# Fitting a minibinder to a Pedobacter oxygenase

A protein surface that mixes greasy side chains, charges and exposed backbone poses a chemical problem: a binder must cover the greasy parts while offering a partner to each polar group it takes away from water. Our surface belongs to a 2OG-Fe(II) oxygenase superfamily protein from Pedobacter.

The target: MDKSLYLDHLNLLPIPGEAFFYPDFFKEAESNTYFSFLSSIVKREAKLSMFFEQAGEPWPDQLLQIRDNIARAFEVEFNTCQLNYYRDGKDSMDWHRDNQKELGRYPFIASVSFGAPRIFQFRHYTEKIPIISVDLTHGSLLIMKAETQHLWEHRLPKTIVPAGPRINLTFRLIVK

The starting binder, 63 residues long: REVPSMVIIIRGPGGRDAQVTIEFASEEQLDAFARLFRRSSDDDADDPEEILSELMKAARKRR

A model of the two together, with the target as the first chain:
Amino acid sequence: MDKSLYLDHLNLLPIPGEAFFYPDFFKEAESNTYFSFLSSIVKREAKLSMFFEQAGEPWPDQLLQIRDNIARAFEVEFNTCQLNYYRDGKDSMDWHRDNQKELGRYPFIASVSFGAPRIFQFRHYTEKIPIISVDLTHGSLLIMKAETQHLWEHRLPKTIVPAGPRINLTFRLIVK
Amino acid sequence: REVPSMVIIIRGPGGRDAQVTIEFASEEQLDAFARLFRRSSDDDADDPEEILSELMKAARKRR
Repeated sequence: MDKSLYLDHLNLLPIPGEAFFYPDFFKEAESNTYFSFLSSIVKREAKLSMFFEQAGEPWPDQLLQIRDNIARAFEVEFNTCQLNYYRDGKDSMDWHRDNQKELGRYPFIASVSFGAPRIFQFRHYTEKIPIISVDLTHGSLLIMKAETQHLWEHRLPKTIVPAGPRINLTFRLIVK
Repeated sequence: REVPSMVIIIRGPGGRDAQVTIEFASEEQLDAFARLFRRSSDDDADDPEEILSELMKAARKRR
């Protein structure tokens, strides 16, 4: 990452909750390398969803590199990673919140994207509006923290636009 | 029906732009969001586009 370029710190959420988007957190070349590596894991394991935890088997070095880069940049800690593989625009994630008890009261969640860009949306969990949409591009990072999982749902909607495969890595800290 | 909306451009550290679109429940909610960057002492903007334009002016007047 070129530290000479300042990241715009715009909170995407207009009321309580904090979400920040960094469209090219990883450079193109390294993003291509990570995507190729992670895709090879998906192919080898033949699973669209994989979970990595600190107490289990050692994580692949590349996954640790990504985790540690983000953890260092934001001065936080992660002990889990969820990998989700989206084959094309028909694979999706419906509206939900990451508000499980083991994540703590105010989870800091880092979502890294590689491969085909996909639209990502927030909406207020009771009013269903406002709706905030952002394109999660190759090498991008979305940070969700503070009251976000209390007040906002998020999703990755289906799309009819031809889309290639996408990988998402979601880093969390599970407490207990 | 047409809903009030806003488009924001975010520039990443490598110079790549990202577009963020916000759809609001009402003009009032859009107005409230736009005021994050200015004081409400400017009362001449009822149009959402004018409200956004006044955001930068209000910030400069306060400085």

Every structure and verdict here comes from computation, and none has been checked by experiment. The starting design is our first lead, and every replacement is made in the binder.

## 1. Pro13→Arg and Arg16→Ile

Pro13, in a loop, grazes target Asp24. Arg16, on the second strand, packs against that aspartate, makes a backbone hydrogen bond to it and forms a salt bridge with target Glu28.

The model finds the variant about as likely to bind, so the current lead stays. The pose shifts and the salt bridge goes, but both new residues make backbone hydrogen bonds to Asp24, so gain may offset loss.

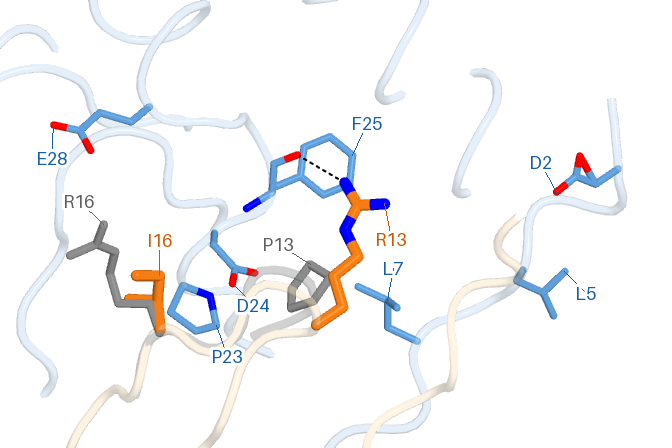
Pro13→Arg and Arg16→Ile near target Asp24 and Glu28, with old side chains gray, new ones orange and target residues blue. Each close-up shows one of several predicted models, with close polar atoms joined by dashes; the text counts only contacts that most of the models share.

## 2. Gln19→Leu and Val20→Thr

On the same strand, Gln19 brushes target residues 133 to 135, while Val20 rests on target Leu12 and Val134.

Predicted binding becomes less likely. The model cannot place the variant reliably, though threonine's hydroxyl plausibly suits this greasy spot poorly.

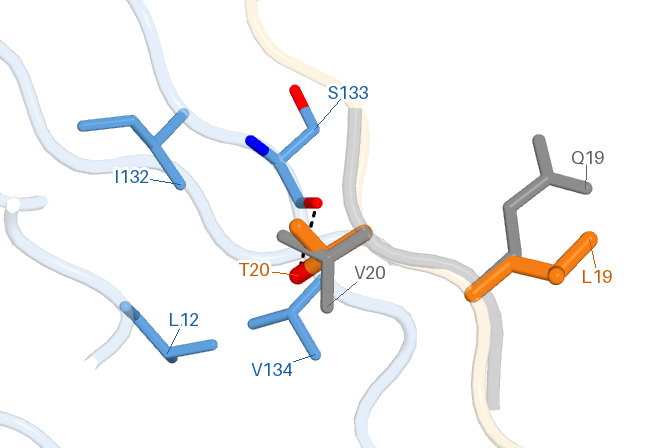
Gln19→Leu and Val20→Thr beside target Leu12 and Val134.

## 3. Arg16→Tyr and Ala18→Glu

Arg16 engages target Asp24 and Glu28, and Ala18 sits against target Phe21 and Pro23.

This pair is far less likely to bind, by the model, and has no dependable pose. Burying a carboxylate against two nonpolar rings could be costly, especially with a nearby positive charge gone.

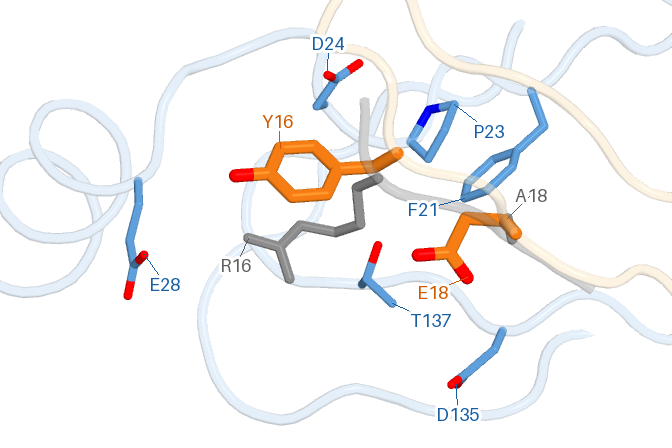
Arg16→Tyr and Ala18→Glu with target Phe21, Pro23, Asp24 and Glu28.

## 4. Ile22→Glu and Glu23→Gly

Ile22 leans on target Ile132, and Glu23 pairs backbone to backbone with target Ile131.

The modelled chance of binding falls steeply, leaving the placement uncertain. Glutamate puts charge on a hydrophobic contact and glycine loosens strands, so either could disrupt the pairing.

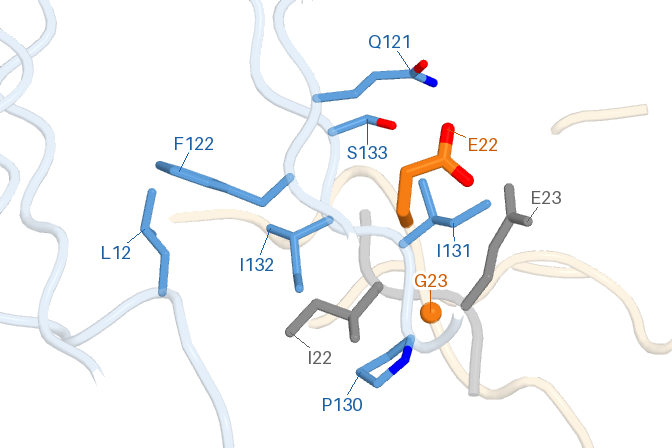
Ile22→Glu and Glu23→Gly, laid onto the earlier design's pose, near target Ile131 and Ile132.

## 5. Ala18→Val and Ala25→Ser

Ala18 touches target Phe21 and Pro23, while Ala25, in the loop after the strand, meets target Ile129.

By the model, binding is less likely. Without a trustworthy pose, we cannot separate the effect of valine's bulk from that of serine's polarity.

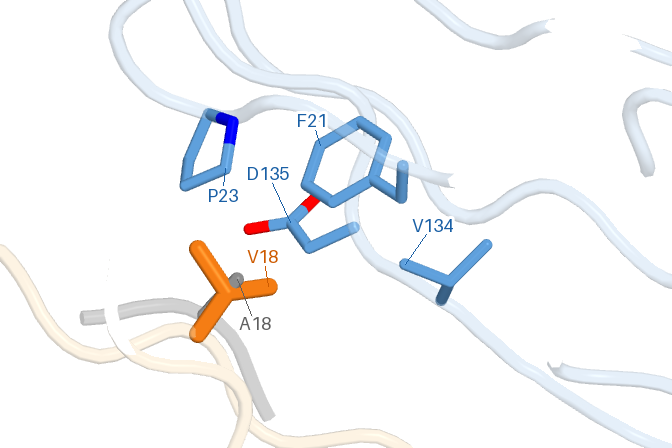
Ala18→Val beside target Phe21 and Pro23.

## 6. Gly15→Asn and Glu23→Val

Both old residues bond through their backbones, Gly15 to target Asp24 and Glu23 to target Ile131.

The variant comes out less likely to bind, and the model settles on no arrangement. Perhaps the turn into the second strand needs glycine's flexibility.

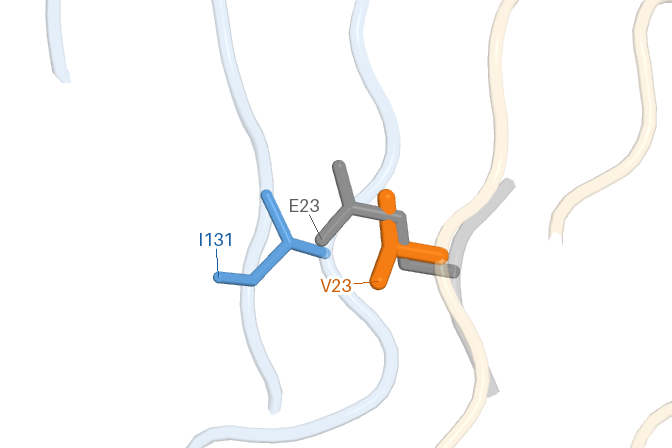
Glu23→Val beside target Ile131.

## 7. Gly12→Arg and Thr21→Lys

Gly12, ending the first strand, skims target Pro23 and Asp24. Thr21 pairs with the backbone of target Ser133.

Binding is again predicted to be less likely, with the pose unresolved. Arginine may be too large here, or lysine may support the strand less well than branched threonine.

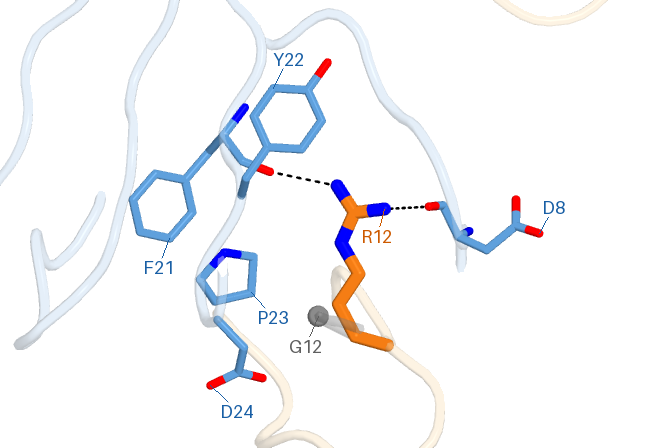
Gly12→Arg near target Pro23 and Asp24.

## 8. Gly15→Met and Ala18→Gln

Gly15 supplies its backbone bond to target Asp24, and Ala18 covers target Phe21 and Pro23.

The model rates this design less likely to bind and cannot dock it convincingly. Methionine may restrict the turn, while glutamine brings a polar amide to a nonpolar patch.

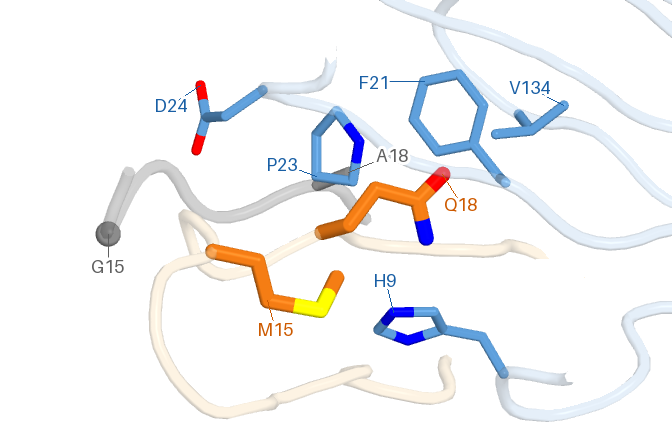
Gly15→Met and Ala18→Gln with target Phe21, Pro23 and Asp24.

## 9. Arg16→Gly and Glu23→Ala

Arg16 holds target Asp24 and Glu28, while Glu23 pairs with target Ile131 at the strand's other end.

The predicted likelihood of binding drops, and no reliable pose emerges. Losing the salt bridge is probably not the whole story, since round 1 tolerates that; glycine may also slacken the strand.

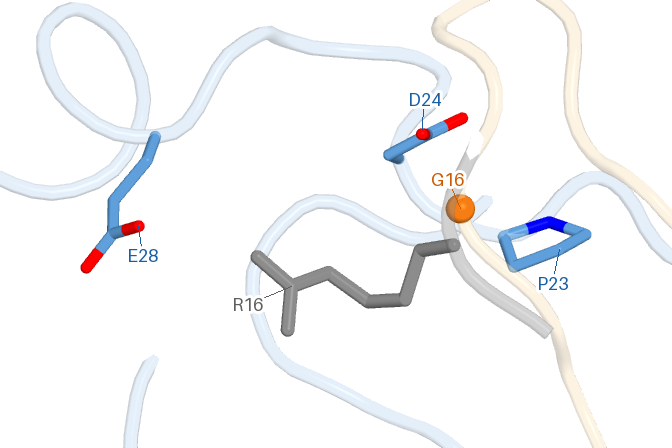
Arg16→Gly near target Pro23, Asp24 and Glu28.

## 10. Ala18→Val and Glu49→Ser

Ala18 lies on target Phe21 and Pro23. Glu49, in the second helix, has no lasting target contact.

The model judges this variant more likely to bind, and it becomes the current lead. Val18 keeps both contacts, and Ser49 nestles against target Asn11. As the pose shifts, Glu23 packs on target Ile131, and binder residues 14 to 16 lose their backbone bonds to target Asp24, which gains a salt bridge from Arg16. A smaller residue at 49 may let the helix approach, although neither replacement is tested alone.

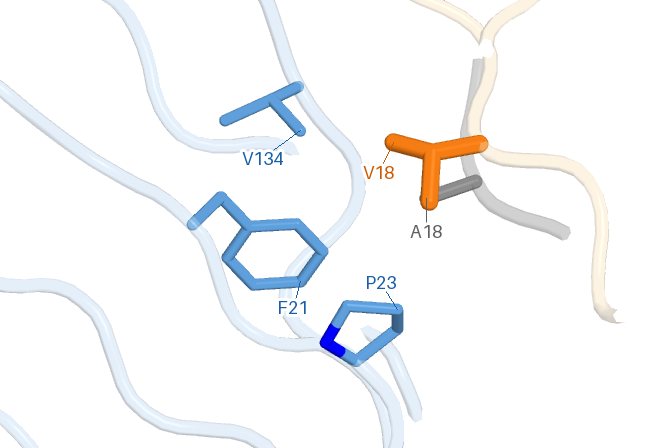
Ala18→Val with target Phe21, Pro23 and Val134.

## 11. Ile10→Leu and Ser53→Asp

Ile10, on the first strand, meets target Leu10. Ser53, in the second helix, lies against target Pro14 and Ile15 and hydrogen-bonds to the latter's backbone.

Modelled binding is much less likely, with no credible placement. Aspartate's charge probably suits those nonpolar neighbours poorly, though leucine's different branching could also matter.

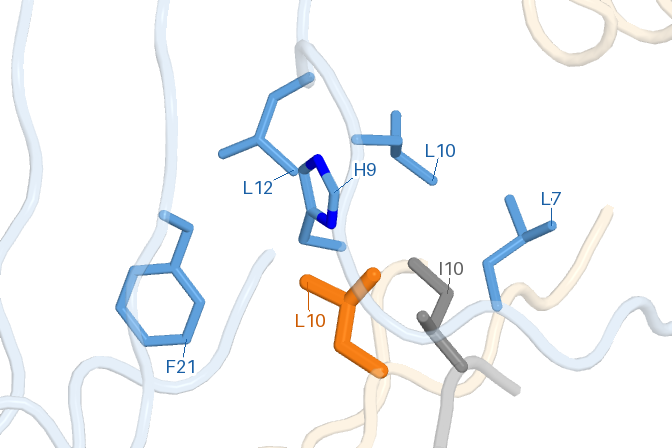
Ile10→Leu near target Leu7, Leu10 and Leu12.

## 12. Gly12→Ser and Pro48→Phe

Both old residues make only glancing contact, Gly12 with target His9 and Pro48, in the second helix, with target Leu10.

The pair is more likely to bind, by the model, and takes over as the current lead. In a shifted pose, Ser12 hydrogen-bonds to target Asp24, and Phe48 spreads across target Leu10 and Leu12. Each plausibly helps, with a hydroxyl answering an acid and a ring covering leucines.

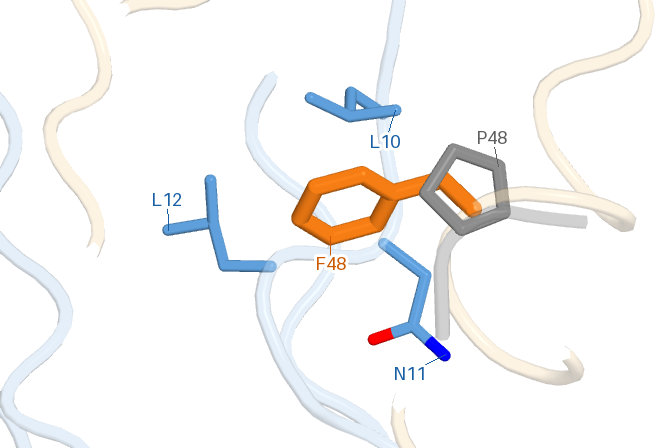
Pro48→Phe with target Leu10, Asn11 and Leu12.

## 13. Val20→Ser and Phe24→Tyr

Val20 now only brushes target Leu12 and residues 132 to 134. Phe24, in a loop, has no stable target contact.

The model makes binding far less likely. Ser20 keeps the faint contacts and Tyr24 grazes target Met1, but the pose moves and Phe48 leaves target Leu12. As in round 2, a hydroxyl at 20 may disturb a hydrophobic cluster.

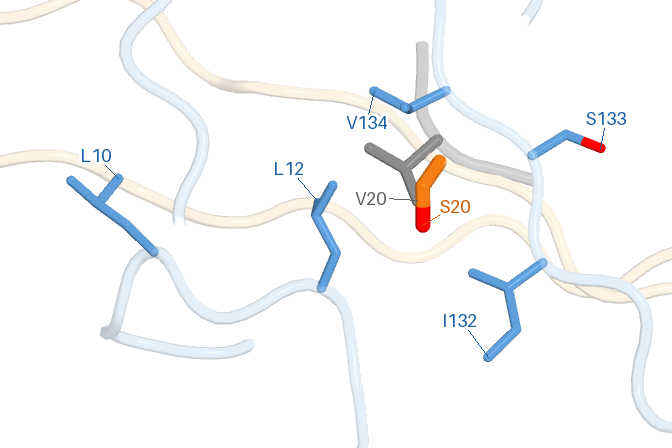
Val20→Ser near target Leu12, Ile132 and Val134.

## 14. Arg11→Val and Glu23→Thr

Arg11, on the first strand, pairs with the backbones of target Leu5 and Leu7, hydrogen-bonds to target Ser4 and rests on target Tyr6. Glu23 both pairs with and packs against target Ile131.

Predicted prospects of binding fall sharply. Val11 holds no steady contact, and Thr23 retains only the backbone bond. New polar contacts elsewhere apparently cannot make up for these losses.

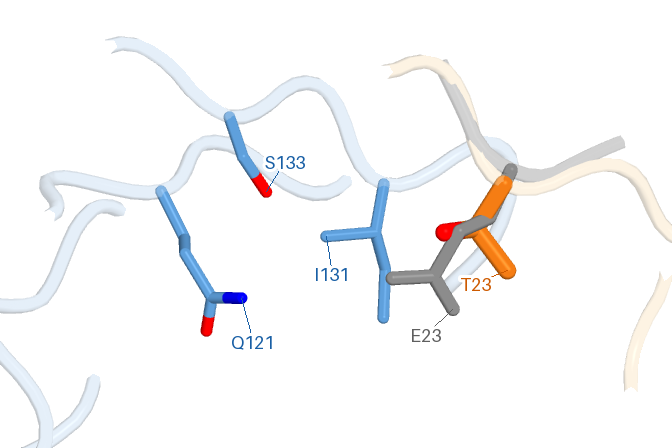
Glu23→Thr with target Gln121, Ile131 and Ser133.

## 15. Asp17→Arg and Ser53→Ala

Asp17, on the second strand, makes no persistent target contact. Ser53 touches target Pro14 and Ile15, bonding to the latter's backbone.

Binding becomes more likely in the model, giving a new current lead. Ala53 keeps the packing without the hydrogen bond, suggesting that a small, helix-friendly side chain suffices. Gly14 regains its bond to target Asp24, and Arg16 bonds to the backbone of target Pro23. Arg17 has no steady partner, so any contribution from it is probably indirect.

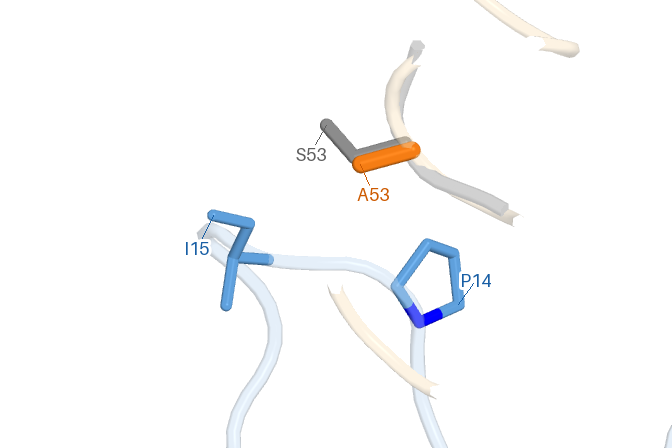
Ser53→Ala beside target Pro14 and Ile15.

## 16. Ser12→Asn and Glu23→Thr

Ser12 touches target Pro23 and hydrogen-bonds to target Asp24, while Glu23 lies along target Ile131.

By the model, this variant is less likely to bind. Asn12 keeps the hydrogen bond but packs on target Leu7 instead, and the two bonds gained by Gly14 and Arg16 disappear. Thr23 again loses the packing on Ile131, perhaps because it is too short.

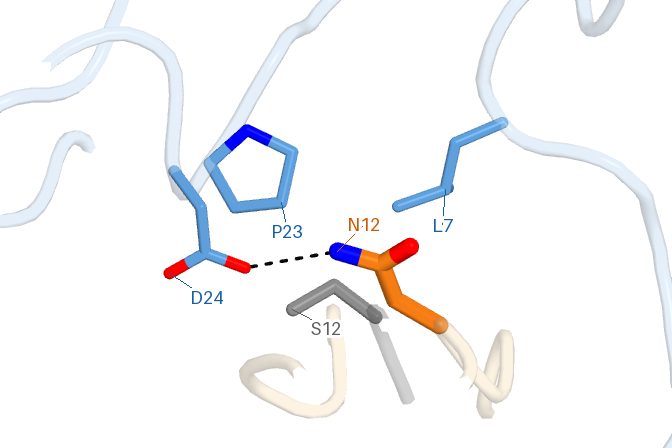
Ser12→Asn with target Leu7, Pro23 and Asp24.

## What this target wants

The best design comes from round 15 and carries Ser12, Arg17, Val18, Phe48, Ser49 and Ala53. The model places it confidently and finds it far more likely to bind than the start.

Its sequence: REVPSMVIIIRSPGGRRVQVTIEFASEEQLDAFARLFRRSSDDDADDFSEILAELMKAARKRR

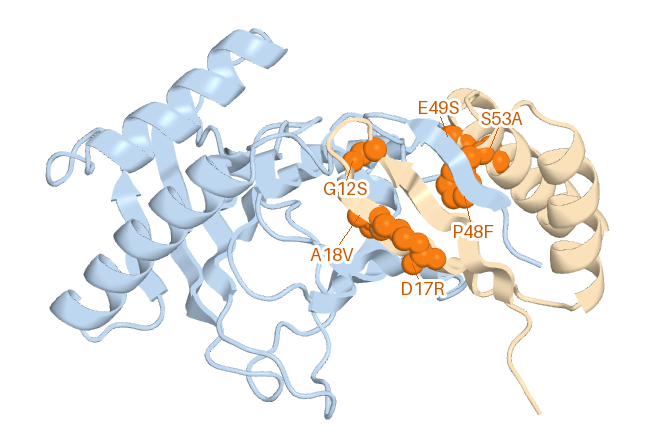
The final complex, with the target pale blue, the binder pale orange and side chains that differ from the start as orange spheres.

The predictions favor backbone pairing along two edges: binder Ile9 and Arg11 with target Lys3, Leu5 and Leu7, and binder Thr21 and Glu23 with target Ser133 and Ile131. They also favor nonpolar cover, with binder Val18 on target Phe21, Val20 on target Leu12, and Phe48 on target Leu10 and Leu12.

Along the binder's second helix, small residues at 49 and 53 fit beside target Asn11, Pro14 and Ile15, while Leu52 and Met56 add hydrophobic packing. At the acidic patch, binder Ser12 serves target Asp24 and Arg16 serves target Glu28.

The predictions discourage acids at binder positions 18, 22 and 53, hydroxyls at 20, and replacing Arg11, Gly15 or Glu23. Because replacements always come in pairs, each of these preferences remains an inference.